Mutations in a nanobody directed at receptor-type tyrosine-protein phosphatase F

The target was a fibronectin type-III domain of mouse receptor-type tyrosine-protein phosphatase F.

Target sequence: FAKNFRVAAAMKTSVLLSWEVPDSYKSAVPFKILYNGQSVEVDGHSMRKLIADLQPNTEYSFVLMNRGSSAGGLQHLVSIRTAPD

Starting nanobody, numbered sequentially rather than by an antibody scheme: QVQLVESGGGLVQPGGSLRLSCAASGFTSSRALMGWFRQDPGKEREFVAALVLRNGFTAYADSVKGRFTISRDNAKNTLYLQMNNPKPEDTAVYYCARVEFPRGSSGELGIDYWGQGTQVTVSS

The predicted pose of the binder on its target:
């Protein structure tokens, strides 16, 4: 499993997300990040992602979705408010 | 004891609509997300939609976006999946799921709970 999913930085219109991928879990299979009604794929070896084009002073929730077929795939949830205007 | 009970499955015509319900009971935390998954015979379960309970944020699989809507009724502790314009490819057993994060800490592994499933069949 990926672990330690967190907000590394919260800016006015973007959020930097980071996580750790144990060597035993690294693969070509991508992760998904769910936010703001949509999903984005990130490379399975990635440990961070910048989410841009957000509104300032607004609360967002991000779910790091592990691979596939179980509710356990929705294991990691963080929420943050972007910086004011 | 915690429980998720799906209902509302059945036969639907293409282009029609159907609403699935999931009654949740015994859960004490609002630090959770809920979702719908589906499974065709012989395939793995597939993510359909999710909703974060605290703030109502939603997400959808690409294959259902614009056609299905996830929602909930807080007063009844019930999750819904509104299925508009269903296609034969949407035929599956649909499962309600809940993932709880009791500690609320970053990196927390969620604890998942499943309903029994409800069959949806879209006639061809």
């Amino acid at each position: 499993f990926a672990k330690n999913f967190r907000v590394a930085a919260a800016m006015k219109t973007s959020v930097l997300l980071s996580w750790e991928v144990p060597d035993s879990y690294k693969s070509a299979v991508p992760f998904k990040i769910l936010y703001n009604g949509q999903s984005v794929e990130v490379d399975g070896h990635s440990m961070r992602k910048l989410i841009a084009d957000l509104q300032p002073n607004t609360e967002y929730s991000f779910v790091l979705m592990n691979r596939g077929s179980s509710a356990g795939g929705l294991q990691h949830l963080v929420s943050i408010r972007t910086a004011p205007d | 004891q915690v429980q998720l009970v799906e209902s509302g499955g059945g036969l639907v015509q293409p282009g029609g609509s159907l609403r699935l319900s999931c009654a949740a009971s015994g859960f004490t935390s609002s630090r959770a997300l809920m979702g719908w998954f589906r499974q065709d015979p012989g395939k793995e379960r597939e993510f359909v939609a999710a909703l974060v309970l605290r703030n109502g944020f939603t997400a959808y699989a690409d294959s259902v976006k614009g056609r299905f809507t996830i929602s909930r009724d807080n007063a009844k502790n019930t999750l819904y999946l509104q299925m508009n314009n269903p296609k034969p490819e949407d035929t599956a057993v649909y499962y309600c799921a809940r993932v709880e994060f009791p500690r609320g800490s970053s990196g927390e592994l969620g604890i998942d709970y499943w309903g029994q499933g409800t069959q949806v069949t879209v006639s061809s």

All structures and effects on binding described here are computational predictions, and none was tested by experiment.

Round 1 introduced L33T in CDR1 and L109F in CDR3, which were predicted to make the nanobody a poorer binder than the starting design, the initial template. L33 had rested against target V63 and L74, and L109 against target Q75. The variant could not be placed reliably on the target. Threonine offers less nonpolar surface than leucine and phenylalanine needs more room, so either might have spoiled the fit. Neither was kept.

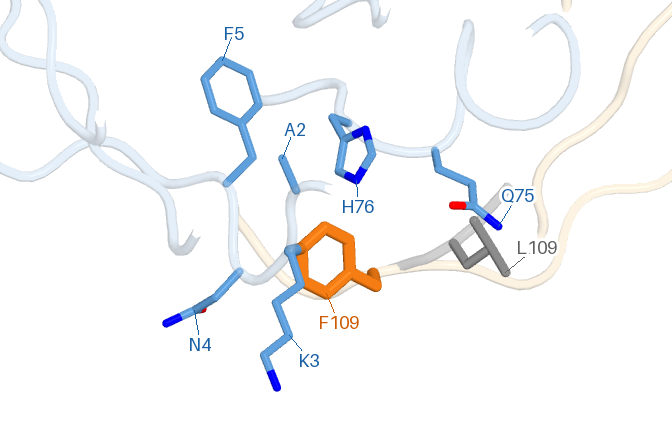
L109F near target N4, F5, Q75 and H76, with the old side chain in gray, the new one in orange and target residues in blue. Only one of the repeated predictions is pictured each time, with dashes for its possible hydrogen bonds; the text follows the consensus of the predictions, so the two can differ.

For the E108Y and L109D variant of round 2, predicted affinity fell relative to the template. In CDR3, E108 had only grazed target Q75 and H76, while L109 lay against Q75. No dependable complex emerged. Aspartate placed a charge where leucine had supplied nonpolar contact, a plausible penalty, although the bulky tyrosine may also have contributed.

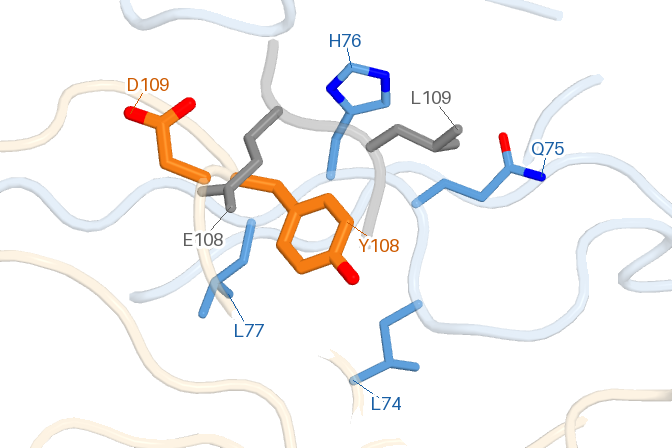
E108Y and L109D with target L74, Q75, H76 and L77.

With R31Q in place in round 3, predicted binding rose. This CDR1 position had no persistent contact with the target as either arginine or glutamine. Elsewhere, nanobody D112 lost its packing against target A71, and nanobody W114 its packing against target S70. The mutation removed a positive charge, but the contacts did not explain the gain. R31Q was carried forward in the new template.

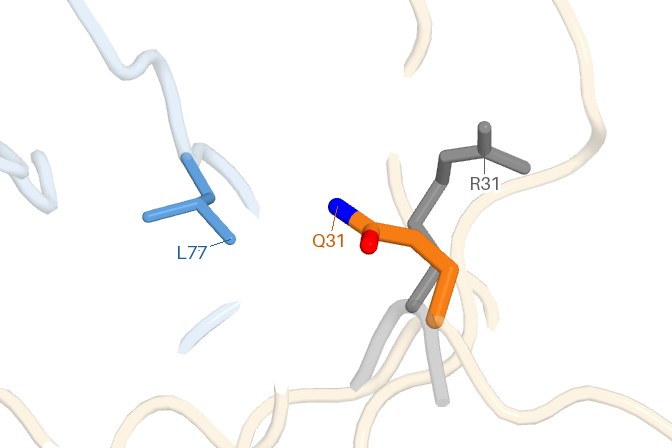
R31Q with target L77.

Round 4 modeled L109H and D112Y, both in CDR3, and the pair appeared to impair binding. L109 had touched target F1, Q75 and H76, whereas histidine retained only F1. D112 had hydrogen-bonded to and packed against target Q75; tyrosine instead lay against target G72 and L74 and bonded to the L74 backbone. Nanobody V52 and E108 gained contacts with target S61 and H76, respectively. These additions may not have compensated for both mutated positions letting go of Q75, and the pair was dropped.

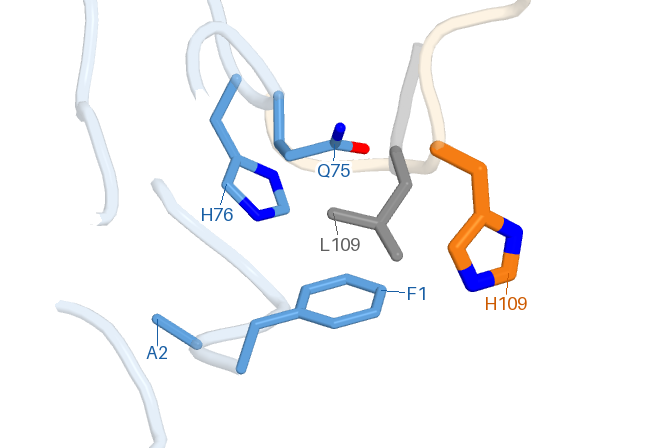
L109H with target F1, A2, Q75 and H76.

In round 5, the CDR2 mutations A50G and F57Q were predicted to make the nanobody a much poorer binder than the template. A50 had contacted target L74, and the F57 ring had covered target E59, Y60 and S61. The variant had no well-defined binding mode. Glycine removed a methyl group and glutamine replaced a flat ring with a flexible polar chain, so the loss of nonpolar packing was a likely cause.

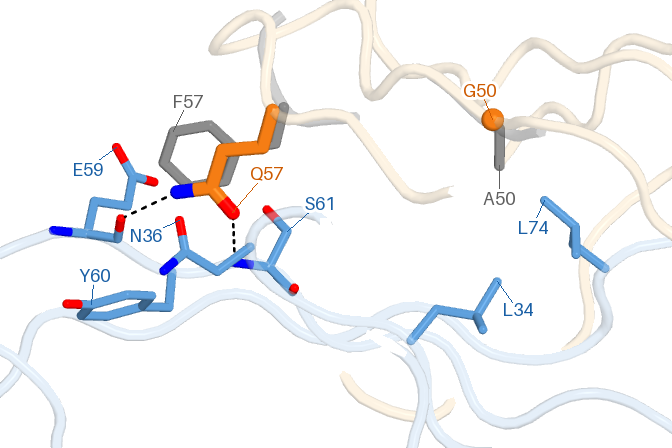
F57Q and A50G with target L34, N36, E59, Y60, S61 and L74.

For the S106F and G110S variant of round 6, computed affinity fell sharply. Within CDR3, S106 had made only glancing contact with target F5, R6 and V78, but G110 had formed a backbone-to-backbone hydrogen bond with Q75 on a target strand. The position of the variant on the target was uncertain. Glycine permits backbone angles that serine disfavors, so the loop may have lost this pairing; alternatively, phenylalanine may have been too large for position 106.

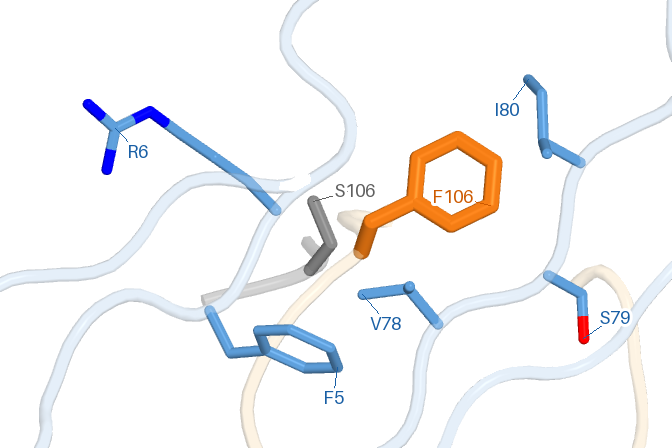
S106F with target F5, R6, V78, S79 and I80.

With R54H in CDR2 and G107Q in CDR3, tried in round 7, predicted binding dropped steeply. R54 had formed a salt bridge with target E59 and a hydrogen bond with target S79, while G107 had skimmed target N4 and F5. No reliable arrangement was found for the variant. Histidine is shorter than arginine and mostly uncharged at neutral pH, making it an unlikely substitute in the salt bridge, though its effect could not be separated from that of G107Q.

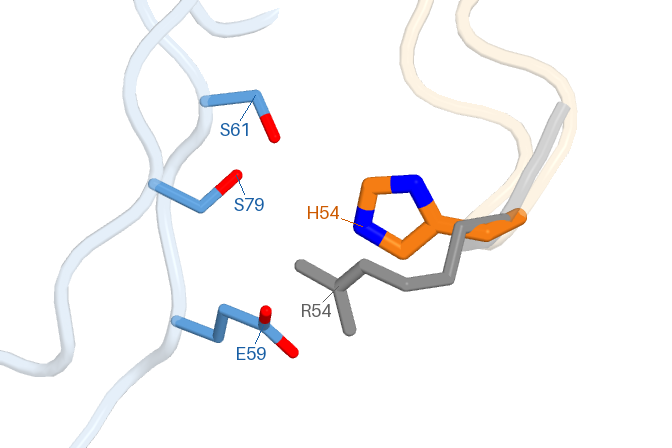
R54H with target E59, S61 and S79.

Round 8 modeled L33N in CDR1 and V52I in CDR2, which appeared to impair binding severely. L33 had sat on the hydrophobic patch formed by target V63, L74 and L77, and V52 had also touched L77. The variant did not settle into a credible complex. A polar amide may have suited this patch poorly when nothing replaced the leucine packing, and the extra carbon of isoleucine may have crowded it.

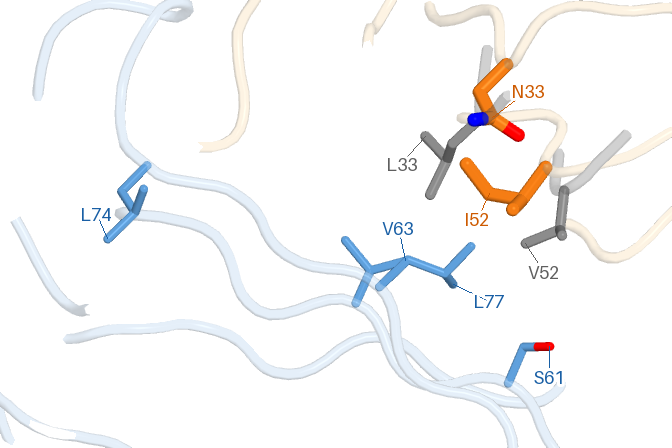
L33N and V52I with target S61, V63, L74 and L77.

In round 9, the CDR3 mutations V99M and S106R were predicted to make the nanobody a far poorer binder than the template. V99 had packed against target L74, and S106 had lain at the fringe of the interface near target F5, R6 and V78. The modeled complex was unreliable. Both replacements were longer, and the arginine might also have been repelled by target R6. As in round 6, a large residue at position 106 accompanied a heavy loss, but it was not tested alone.

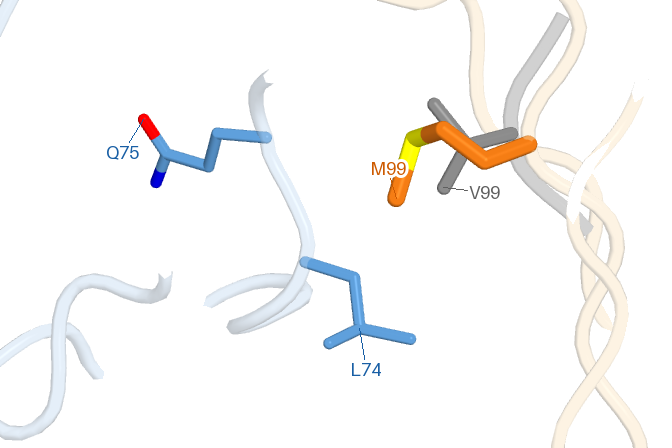
V99M with target L74 and Q75.

For the G107A and G110S variant of round 10, predicted affinity fell far below that of the template. G107 had lightly touched target N4 and F5, and G110 had supplied the backbone bond to target Q75. Again, no clear binding mode was obtained. Because the added side chains were small, altered CDR3 backbone preferences seemed a likelier explanation than bulk. The template remained the R31Q variant.

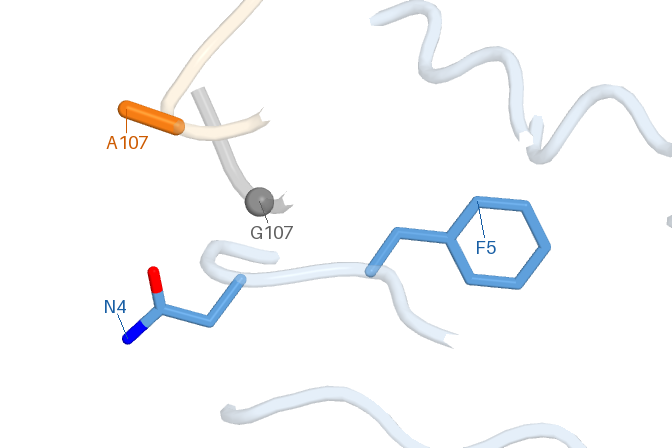
G107A with target N4 and F5.

With L33T in CDR1 and A50L in CDR2, introduced in round 11, predicted binding rose. T33 kept none of the leucine contacts with target V63, L74 and L77, and position 50 exchanged its packing on target L74 for light contact with V63 and L77. The nanobody shifted on the target, and its framework engaged more closely: F37 packed against target A71, R45 formed a backbone-to-backbone bond with A71, and E46 hydrogen-bonded to target S69. Meanwhile, nanobody T58 lost its backbone bond to target G37, and nanobody V99 and F101 left target L74 and L77, respectively.

Shrinking one side chain while enlarging another may have allowed this reseating, so the gain probably reflected the new orientation more than direct contacts by either residue. L33T had been part of a losing pair in round 1, suggesting that its effect depended on the accompanying mutation. Both mutations entered the template.

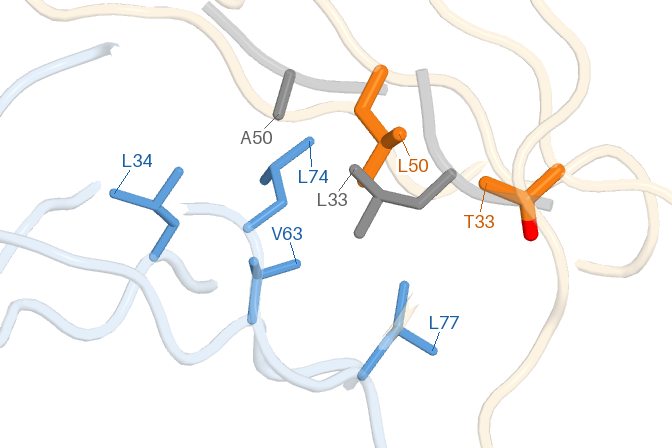
L33T and A50L with target L34, V63, L74 and L77.

Round 12 modeled F57W in CDR2 and L109F in CDR3, and they appeared to impair binding greatly. In the shifted template, F57 lay against target Y35, S61 and V63, while L109 ran along target L74 through L77 and formed a backbone bond with Q75. The variant could not be positioned with any certainty. Both sites were already well packed and may have lacked room for larger side chains. L109F had now featured in losses in both orientations.

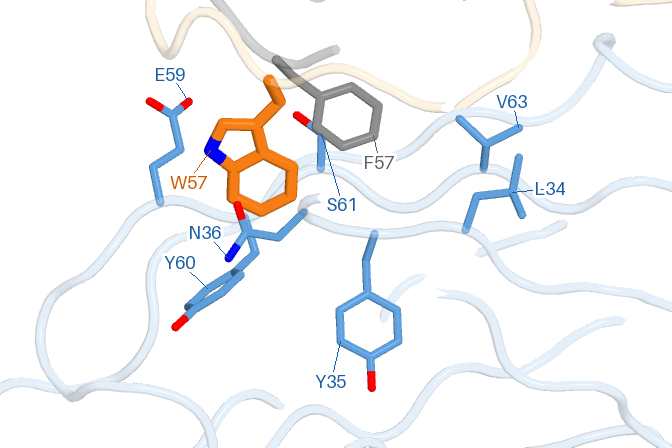
F57W with target L34, Y35, N36, E59, Y60, S61 and V63.

In round 13, L50F alone was predicted to make the nanobody a much poorer binder than the template. Where leucine had brushed target V63 and L77, phenylalanine packed against V63. However, the nanobody moved again, and framework E46 lost both its hydrogen bond and its packing with target S69. The rigid ring apparently improved a local contact at the expense of the overall fit, so L50 was retained.

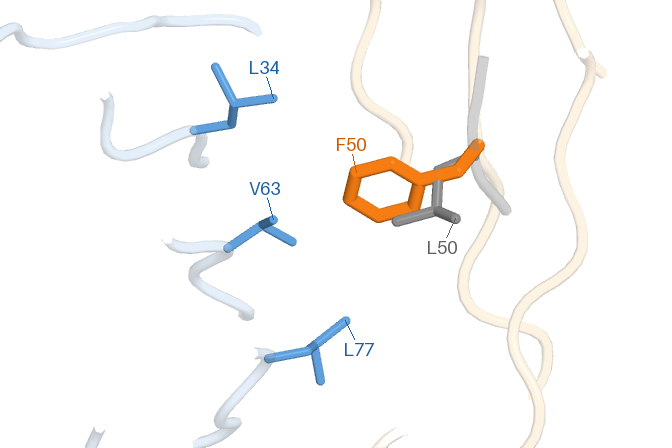
L50F with target L34, V63 and L77.

For the L109G and D112Y variant of round 14, computed affinity fell markedly. Glycine gave up all of the leucine contacts along target L74 through L77. Unlike D112, which had no lasting contact in this template, tyrosine packed against target A71, L74 and Q75 and bonded to the backbones of A71 and Q75. Nanobody L50 and V99 also gained hydrophobic contacts, but framework E44, R45 and E46 lost their hydrogen bonds to target S70, A71 and S69, respectively. The tyrosine may have competed with the framework for this segment, or the glycine may have loosened CDR3.

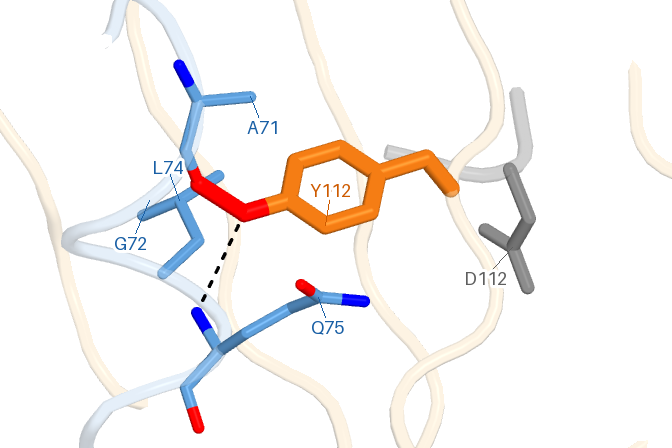
D112Y with target A71, G72, L74 and Q75.

With E108S in place in round 15, predicted binding stayed about level. This CDR3 position traded marginal contact with target Q75 and H76 for equally marginal contact with target F1. Nanobody L109 released Q75 and H76, but nanobody F101 took over packing on both, and nanobody N55 gained contact with target E59. The exchanges seemed to balance, implying that the glutamate contributed little. The template was unchanged.

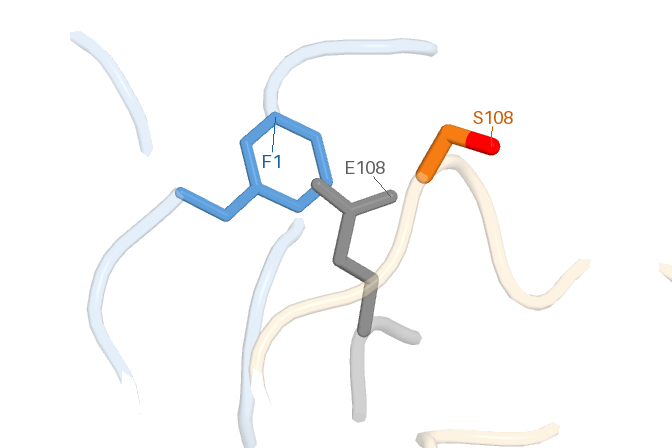
E108S with target F1, the old nanobody being superimposed on the new pose.

Round 16 modeled G110P and D112F in CDR3, and together they appeared to enhance binding. Neither G110 nor D112 had maintained a contact in the template. Proline now packed against target L74 and Q75, and phenylalanine against L74. Nanobody F101 gained target Q75, H76 and L77, while nanobody L109 lost its contacts with Q75 and H76, including the backbone bond.

Covering L74 with nonpolar rings, and perhaps stiffening the loop, could account for the gain, although neither mutation was isolated. G110S had been tried only while the glycine still bonded to target Q75, which may explain the different outcomes. Unlike the tyrosine of round 14, F112 had no hydroxyl and left the framework bonds intact. Both mutations were kept.

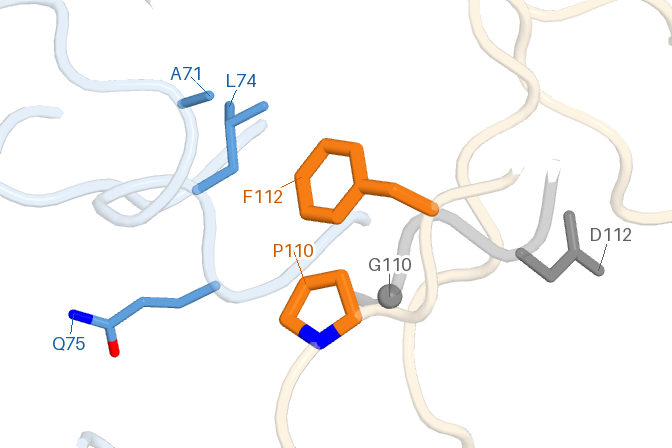
G110P and D112F with target A71, L74 and Q75.

The best design overall carried R31Q, L33T, A50L, G110P and D112F. It had a confidently modeled interface and was predicted to bind far better than the starting nanobody.

Final sequence: QVQLVESGGGLVQPGGSLRLSCAASGFTSSQATMGWFRQDPGKEREFVALLVLRNGFTAYADSVKGRFTISRDNAKNTLYLQMNNPKPEDTAVYYCARVEFPRGSSGELPIFYWGQGTQVTVSS

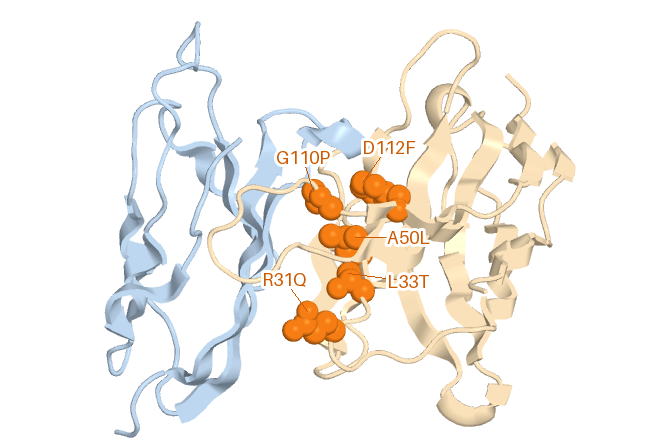
The final complex, with the target in pale blue, the nanobody in pale orange and side chains that differ from the start as orange spheres.

Taken together, the predictions favored nonpolar coverage of target L74 through L77, provided by nanobody F37, F101, P110 and F112, along with hydrogen bonds from nanobody E44, R45 and E46 to target S69 through A71. On the neighboring strands, the best design kept phenylalanines at nanobody positions 47 and 57 against target L34, M65, Y35 and V63, the long positive side chain of R54 opposite target E59, and polar N55 bonded to target S61. The favored orientation came with a small residue at nanobody position 33 and leucine at 50, and glutamine was preferred to arginine at 31 for reasons that remained unclear.

The predictions most directly disfavored phenylalanine at nanobody position 50. Replacing nanobody R54, F57, G107 or L109, or placing a bulky residue at 106, also accompanied losses, though only in paired mutations. New local contacts were not favored when they came at the cost of the framework hydrogen bonds to target S69 through A71.